Designing an antibody against the chaperonin-like RbcX protein

The target is the chaperonin-like RbcX protein from Streptophyta: MFVPGFGEKSPEAKAADSLHNFFTFTALKIVLSQLQSYNPDAYKDLMEFAQKSPLKDGDEFVHQLMRVSPQHKTLAMRILEVRSAYASEDFEWDNVQKLSKKRMEESNTKVLREFLQQSSGMS

The starting antibody Fv, numbered sequentially along each chain: VH: DVQLKQSGPGLVQPSQSLSITCTVSGFRSRLMVVHWVRQSPGKGLEWLGVILYDDEKAYNAAFISRLTISKDNSKSQVFFKMNSLQANDTGIYYCGRDKLTNSIAYWGQGTSVTVSS VL: DIQMTQTTSSLSASLGDRVTISCRASQDIKDKLNWYQQKPDGTVKLLIYYDGWQQSGVPSRFSGSGSGTDYSLTISNLEQEDIATYFCQQAYLAPLTFGGGTKLEIK

This is the structural model for those sequences.
């Protein structure tokens, strides 16, 4: 179902795009952490590239990384493989729904309590 | 449930090789990062090495000359081989699956290894 | 190599107590500190990773804190099942290294 104000994509498709970028940059962080532990020279190279590159579009980030050198192409391939493995194995999909509901309930309660405390002083 | 099951001999003669197979089950991906750690009375817990999901490996420098880690992703198995065992290699050898952050979230049951004098 | 020190090798406490186990690194490890529980039967479980993040399924009475070189694991409302040896481990640089362990006993 199309919802006004979301353009041509459904709300779920927009959320999936956001998750795609989240997984890509989460994979970058994972690869950086592994390199920091096991291959400091590659860590420096990837960190330098990441500091100079926009962290907006994950696929564009990986595409540009592949073009820098054969060694950077290898790092880009690792990011893609880690992205897939993380999303399929370590990311707890069911917990996202549960945590989001809990966070909304707690936040709504806090916001309303703060309003009521301010309102009791306004009469 | 994720399980790591270890198999291999527990009694080894001096100068012989130790081989342990670690089989991972209960997880949806066969792409895995596995560490090897041993526990001995004299040195406590020692990290021996890791194999990453892309088969890249890192070894503790103290063991690199006699340690080989390999894996078969299609069988969800990781193989540990250490040569030239001596009495001070006696201990419990564990495999462990990483959360991709050098945090060993799931441990095998351990393989008790005795190097007889 | 980064040395991890747990100066207390054994600790006695009563049920319901709050206990704190300390761990010190020989250099800054950037909060990349894990805690493990080893039961008497040899079973090892990850409790806390990266200083304060709780592994799935771990009771909320386990918490981690610290920064730089000084870290601690706190167990509140101690229970019988918490009898174990607790190890810290730095996850920052290879070789990964462990503390010597702190054995927790109920008096």
């Amino acid at each position: 179902m199309f919802v006004p104000g979301f353009g041509e994509k459904s709300p779920e498709a927009k959320a999936a795009d956001s998750l795609h970028n989240f997984f890509t940059f989460t994979a970058l962080k994972i690869v950086l952490s592994q390199l920091q532990s096991y291959n400091p020279d590659a860590y420096k190279d990837l960190m330098e590239f990441a500091q100079k590159s926009p962290l907006k579009d994950g696929d564009e980030f990986v595409h540009q990384l592949m073009r820098v050198s054969p060694q950077h192409k290898t790092l880009a391939m690792r990011i893609l493989e880690v992205r897939s493995a993380y999303a399929s194995e370590d990311f707890e999909w069911d917990n996202v729904q549960k945590l989001s509901k809990k966070r909304m309930e707690e936040s709504n309660t806090k916001v309303l309590r703060e309003f009521l405390q301010q309102s009791s002083g306004m009469s | 449930d994720v399980q790591l099951k270890q198999s291999g001999p527990g009694l080894v003669q001096p100068s012989q090789s130790l081989s342990i197979t670690c089989t991972v089950s209960g997880f949806r991906s066969r792409l895995m990062v596995v560490h090897w750690v041993r526990q001995s009375p004299g040195k406590g817990l020692e990290w021996l090495g890791v194999i990453l999901y892309d088969d890249e490996k890192a070894y503790n420098a103290a063991f690199i000359s006699r340690l080989t880690i390999s894996k078969d992703n299609s069988k969800s198995q990781v193989f540990f081989k250490m040569n030239s065992l001596q009495a001070n290699d006696t201990g419990i050898y564990y495999c462990g699956r990483d959360k991709l952050t050098n945090s060993i979230a799931y441990w095998g049951q351990g393989t008790s290894v005795t190097v007889s004098s | 190599d980064i040395q991890m020190t747990q100066t207390t090798s054994s600790l006695s406490a009563s049920l319901g107590d709050r206990v704190t186990i300390s761990c010190r690194a020989s250099q800054d490890i950037k909060d990349k500190l894990n805690w493990y529980q080893q039961k008497p039967d040899g079973t090892v479980k990850l409790l806390i990773y990266y200083d304060g993040w709780q592994q799935s399924g771990v009771p909320s009475r386990f918490s981690g804190s610290g920064s730089g070189t000084d870290y601690s694991l706190t167990i509140s409302n101690l229970e019988q099942e918490d009898i174990a040896t607790y190890f810290c481990q730095q996850a920052y640089l290879a070789p990964l290294t462990f503390g010597g362990g702190t054995k927790l006993e109920i008096k």

All structures and binding outcomes described here are computed predictions, not measurements.

What happens with heavy-chain R28H and L100R plus light-chain Y92S? Arg28 makes a backbone hydrogen bond to target Glu89, Leu100 rests against target Ile30 and Tyr86, and Tyr92 contacts target Gln36 and Ser37.

Prediction: Modelled affinity falls, and the starting design remains the parent. No reliable pose emerges, though putting a charge beside hydrophobic target Ile30 is one plausible cost.

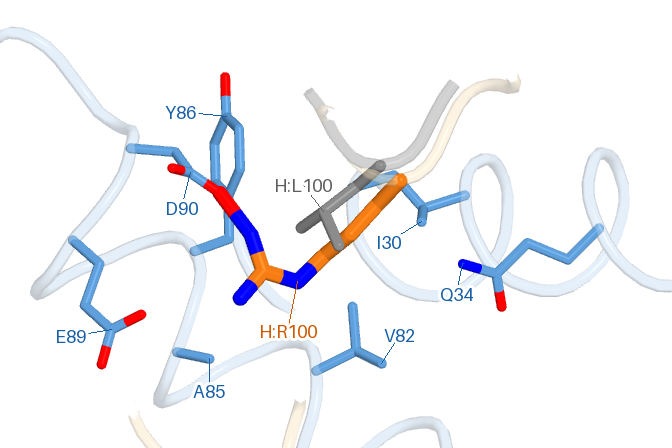
Heavy-chain L100R near target Ile30 and Tyr86, with the old side chain gray, the new one orange and target residues blue. Only one of the repeated predictions is pictured each time, with dashes for its possible hydrogen bonds; some don't hold up in repeat predictions, and the text doesn't count them.

What about heavy-chain Y53P, E56Q and R97M with light-chain L96I? Tyr53 lies against target Arg78 and Val82, Glu56 and Arg97 form salt bridges with target Arg78 and Asp90 respectively, and Leu96 grazes target Tyr38.

Prediction: The variant is predicted to bind more weakly and is dropped. Its placement is uncertain, but neutralizing the salt-bridging residues may contribute.

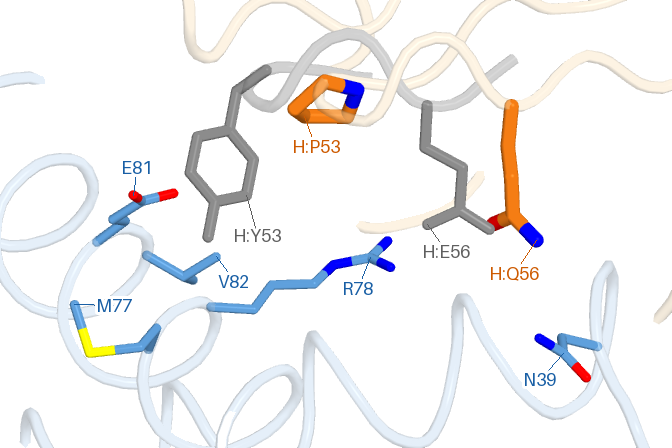
Heavy-chain Y53P and E56Q near target Asn39, Arg78 and Val82.

How do heavy-chain S29A and N102S fare with light-chain Y92W and L96V? Ser29 contacts target Glu89, and Asn102 hydrogen-bonds to target Ser37 and Tyr38. Tyr92 and Leu96 lie along target Gln36 to Tyr38.

Prediction: These swaps are expected to reduce affinity, so the parent stays. No dependable pose shows why, although the shorter Ser102 may not reach asparagine's partners.

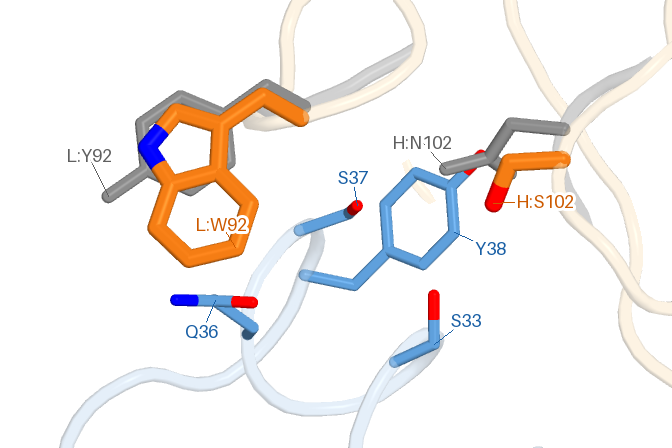
Light-chain Y92W and heavy-chain N102S, overlaid on the parent's pose near target Gln36, Ser37 and Tyr38.

What follows from heavy-chain L31Y and T101G with light-chain K32R and Y92L? Leu31 and Thr101 have no steady target contact, Lys32 hydrogen-bonds to target Gln36, and Tyr92 contacts target Gln36 and Ser37.

Prediction: Modelled affinity rises, and this variant becomes the parent. Heavy-chain Tyr31 reaches target Glu81 and Ala85, and Gly101 brushes target Ser33. In the light chain, Leu92 keeps tyrosine's contacts, Arg32 only grazes target Gln36, and Ser56 gains a hydrogen bond to target Glu92. The new ring may help by covering more helix surface, though no swap is tested alone.

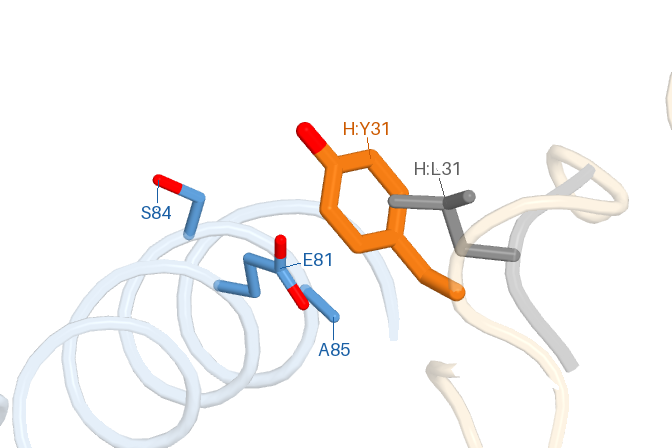
Heavy-chain L31Y near target Glu81, Ser84 and Ala85.

What do heavy-chain Y53D and light-chain Y50F do? In this parent, Tyr53 leans on target Val82 and Tyr50 has no consistent partner.

Prediction: The modelled interaction is about as strong as before, and the parent stays. Asp53 forms a salt bridge with target Arg78, and Phe50 meets target Lys29. These gains may simply offset the lost ring packing.

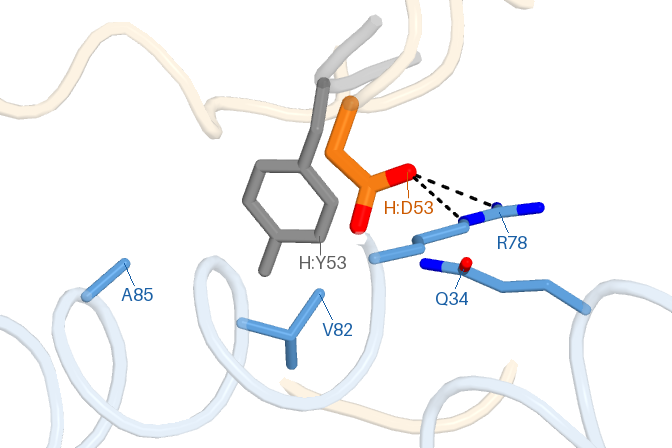
Heavy-chain Y53D near target Arg78 and Val82.

And heavy-chain K99N with light-chain L93H? Lys99 forms a salt bridge with target Glu92, while Leu93 skims target Gln36 and Ser37.

Prediction: Computed affinity falls sharply, and neither swap is kept. The complex cannot be modelled reliably, but losing a positive charge beside an acidic patch is a possible cause.

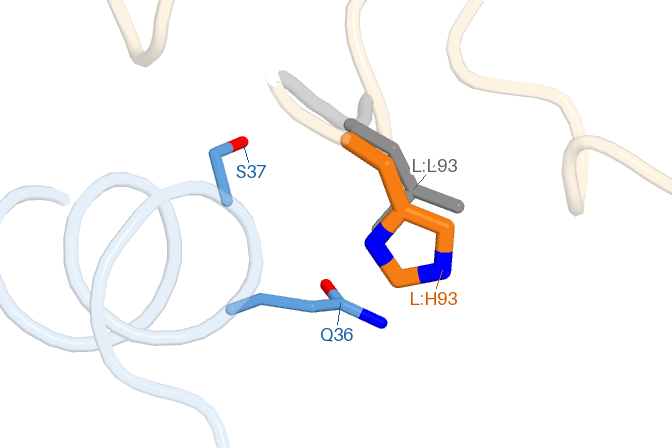
Light-chain L93H near target Gln36 and Ser37.

What if heavy-chain K99R accompanies light-chain A91N? Lys99 pairs with target Glu92, and Ala91 lightly touches target Ser37.

Prediction: The variant is predicted to bind more tightly and becomes the parent. Arg99 lies against target Asp90 and hydrogen-bonds to its backbone, while Asn91 makes a backbone hydrogen bond to target Ser37. Heavy-chain Leu100 gains contact with target Tyr86, and light-chain Arg32 with target Ser33, suggesting that both chains settle more closely.

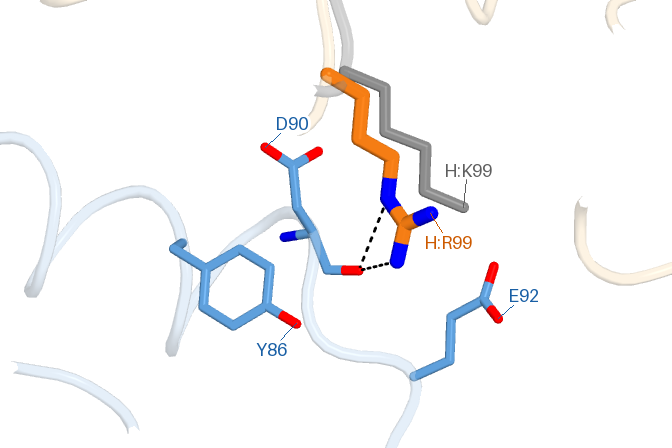
Heavy-chain K99R near target Tyr86, Asp90 and Glu92.

How about heavy-chain Y31R and V50Y? Tyr31 touches and hydrogen-bonds to target Glu81, and Val50 sits against target Tyr38.

Prediction: The modelled interaction gets much weaker, so the parent stays. No trustworthy pose results. Tyr50 may crowd target Tyr38, and Arg31 may replace a ring poorly despite the nearby acid.

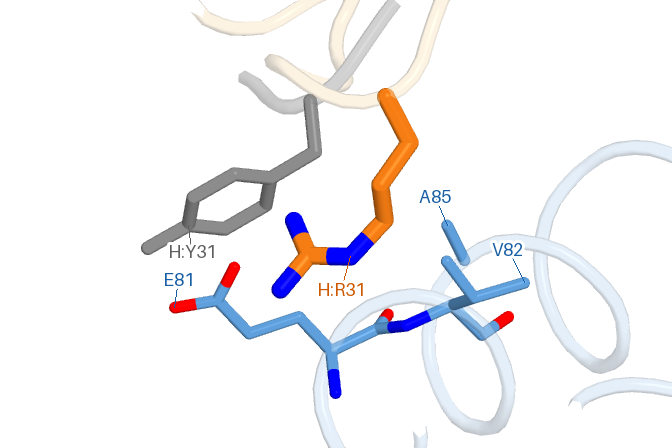
Heavy-chain Y31R near target Glu81, Val82 and Ala85.

What comes of heavy-chain L52F and Y53S with light-chain L96D? Leu52 contacts target Tyr38, Tyr53 covers target Glu81 and Val82, and Leu96 grazes target Ser37 and Tyr38.

Prediction: Together they are expected to enhance affinity, and all are carried forward. Phe52 spans target Gln34, Tyr38 and Arg78, Ser53 hydrogen-bonds to target Glu81, and Asp96 to target Tyr38. Heavy-chain Ser29 and Tyr31 gain hydrogen bonds to target Glu89 and Gln34 respectively. Broader packing and new polar partners apparently outweigh the contacts that heavy-chain Arg97 and Arg99 lose at target Asp90.

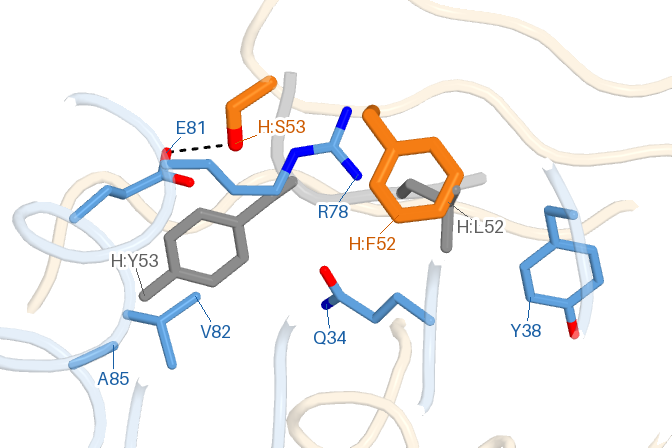
Heavy-chain L52F and Y53S near target Gln34, Tyr38, Arg78 and Glu81.

What about heavy-chain Y31D, E56A and A58S with light-chain G52D? Tyr31 contacts target Gln34, Val82 and Ala85, Glu56 bonds to target Asn39 and Arg78, and Ala58 touches target Tyr38. Gly52 has no steady partner.

Prediction: Expected affinity falls steeply, and the variant is dropped. Asp31 retains only target Ala85, Ala56 scarcely reaches target Arg78, Ser58 still touches target Tyr38, and Asp52 finds no partner. Losing the ring and the salt bridge probably matters.

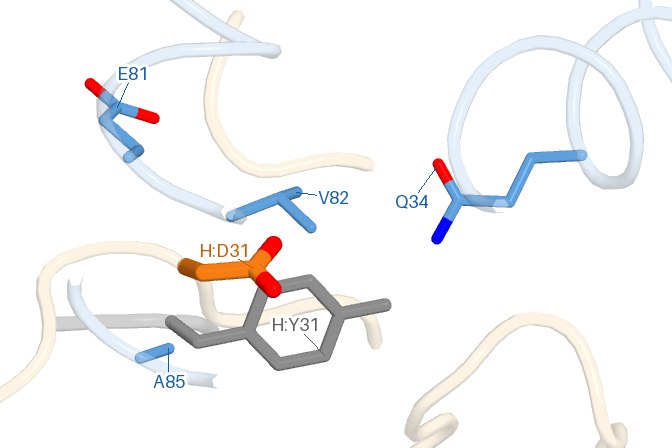
Heavy-chain Y31D near target Gln34, Val82 and Ala85.

How do heavy-chain H35G and D98H fare with light-chain L92T and A94M? His35 and Ala94 flank target Tyr38, Asp98 brushes target Gln34, and Leu92 rests on target Gln36. Leu92 and Ala94 also make backbone hydrogen bonds to target Ser37.

Prediction: This variant is predicted to bind far more weakly and is set aside. Gly35 loses contact, Thr92 only skims the target, and His98 grazes target Tyr38, which Met94 still touches. Those backbone bonds disappear, suggesting a loosened grip around target Ser37.

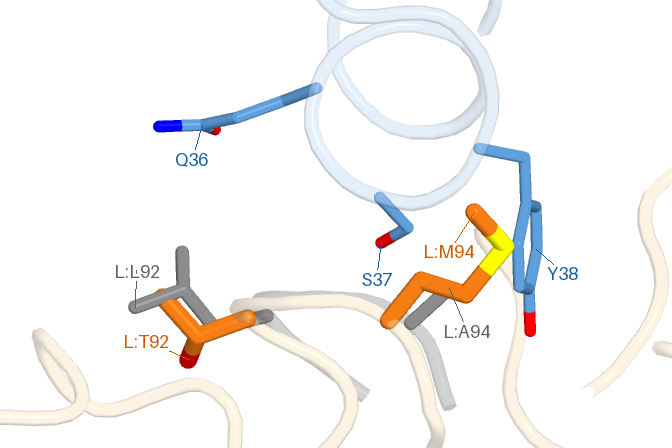
Light-chain A94M and L92T near target Gln36, Ser37 and Tyr38.

What happens with heavy-chain R30P, Y31N and E56S? Arg30 grazes target Glu81, Tyr31 contacts target Gln34, Val82 and Ala85, and Glu56 engages target Asn39 and Arg78.

Prediction: The swaps are expected to reduce affinity greatly, so the parent stays. Pro30 makes no steady contact, Asn31 meets target Glu81 and Ala85, and Ser56 hydrogen-bonds to target Arg78. Heavy-chain Ser29 loses contacts with target Glu89. Small polar groups seem poor substitutes for the ring and the charge.

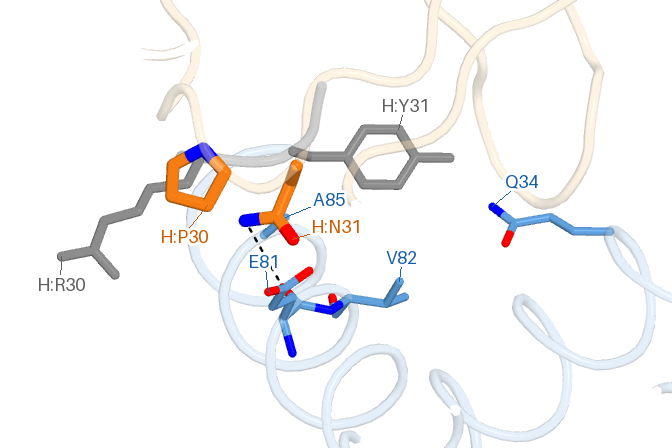
Heavy-chain Y31N and R30P near target Gln34, Glu81 and Ala85.

What do heavy-chain R28S, L100V and G101T do? Arg28 and Gly101 make backbone hydrogen bonds to target Glu89 and Ser33 respectively, and Leu100 nestles among target Ile30, Ala85, Tyr86 and Asp90.

Prediction: Modelled affinity holds roughly steady, and the parent is retained. Ser28 only brushes target Ser88 and Glu89. Val100 leaves target Ile30, but Thr101 takes up that contact, and both hydrogen-bond to target Asp90. Gains and losses appear to balance.

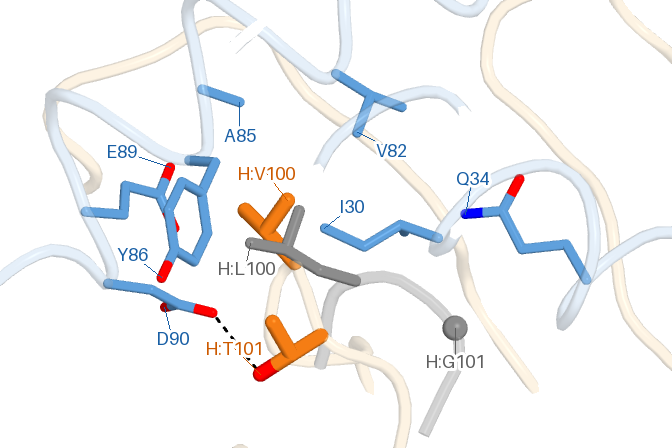
Heavy-chain L100V and G101T near target Ile30, Tyr86 and Asp90.

What follows from heavy-chain S53K with light-chain L92S and D96I? Ser53 hydrogen-bonds to target Glu81 and Asp96 to target Tyr38, while Leu92 contacts target Gln36 and Ser37.

Prediction: The modelled interaction gets far weaker, and the swaps are discarded. No pose is credible, but isoleucine cannot supply aspartate's hydrogen bond, and lysine may be repelled by target Arg78.

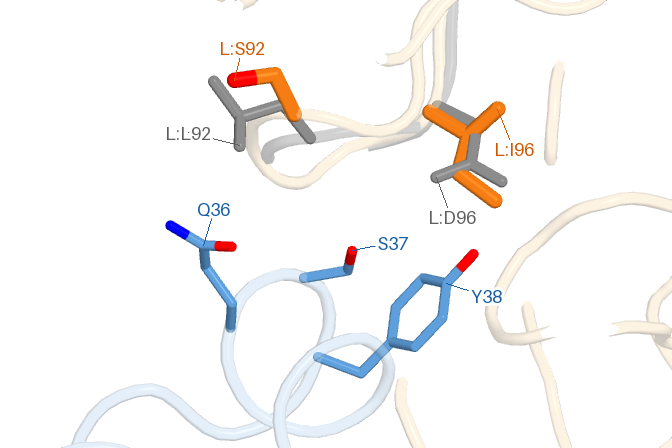
Light-chain L92S and D96I, overlaid on the parent's pose near target Gln36, Ser37 and Tyr38.

The best design overall carries heavy-chain L31Y, L52F, Y53S, K99R and T101G with light-chain K32R, A91N, Y92L and L96D. It has a confidently modelled interface and is predicted to bind far more tightly than the start: VH: DVQLKQSGPGLVQPSQSLSITCTVSGFRSRYMVVHWVRQSPGKGLEWLGVIFSDDEKAYNAAFISRLTISKDNSKSQVFFKMNSLQANDTGIYYCGRDRLGNSIAYWGQGTSVTVSS VL: DIQMTQTTSSLSASLGDRVTISCRASQDIKDRLNWYQQKPDGTVKLLIYYDGWQQSGVPSRFSGSGSGTDYSLTISNLEQEDIATYFCQQNLLAPDTFGGGTKLEIK

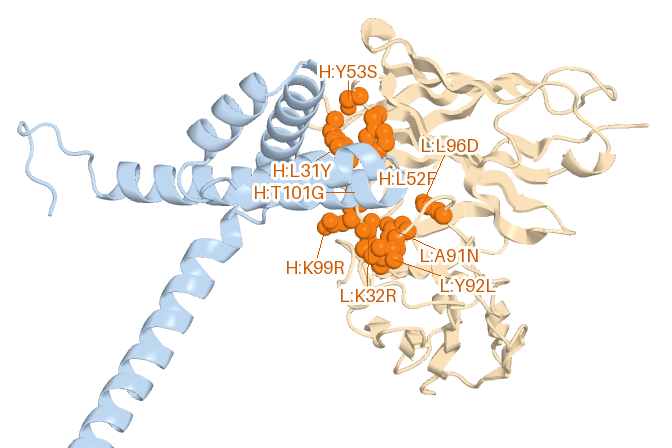
The final complex, with the target pale blue, the antibody pale orange and side chains that differ from the start as orange spheres.

What does this target want from a binder? The predictions favor surrounding target Tyr38 with heavy-chain rings (His35, Trp47, Phe52) and compact side chains (Val50, Ala58), with light-chain Asp96 as a hydrogen-bond acceptor. Light-chain Asn91, Leu92 and Ala94 hold target Ser37 through backbone bonds, beside the long hydrogen-bond donor Arg32.

On the heavy chain, they favor aromatic Tyr31 over target Val82 and Ala85, small polar Ser53 by target Glu81, and an aliphatic residue at position 100 against target Tyr86. Charges are complementary: heavy-chain Asp54 and Glu56 face target Arg78, while heavy-chain Arg97 and Arg99 face target Glu89 and Asp90.

Because swaps come in groups, individual effects are inferred. Still, the predictions favor avoiding neutralized salt bridges, loss of the heavy-chain Tyr31 ring, small polar residues at light-chain 92, and added bulk at heavy-chain 50 or light-chain 94.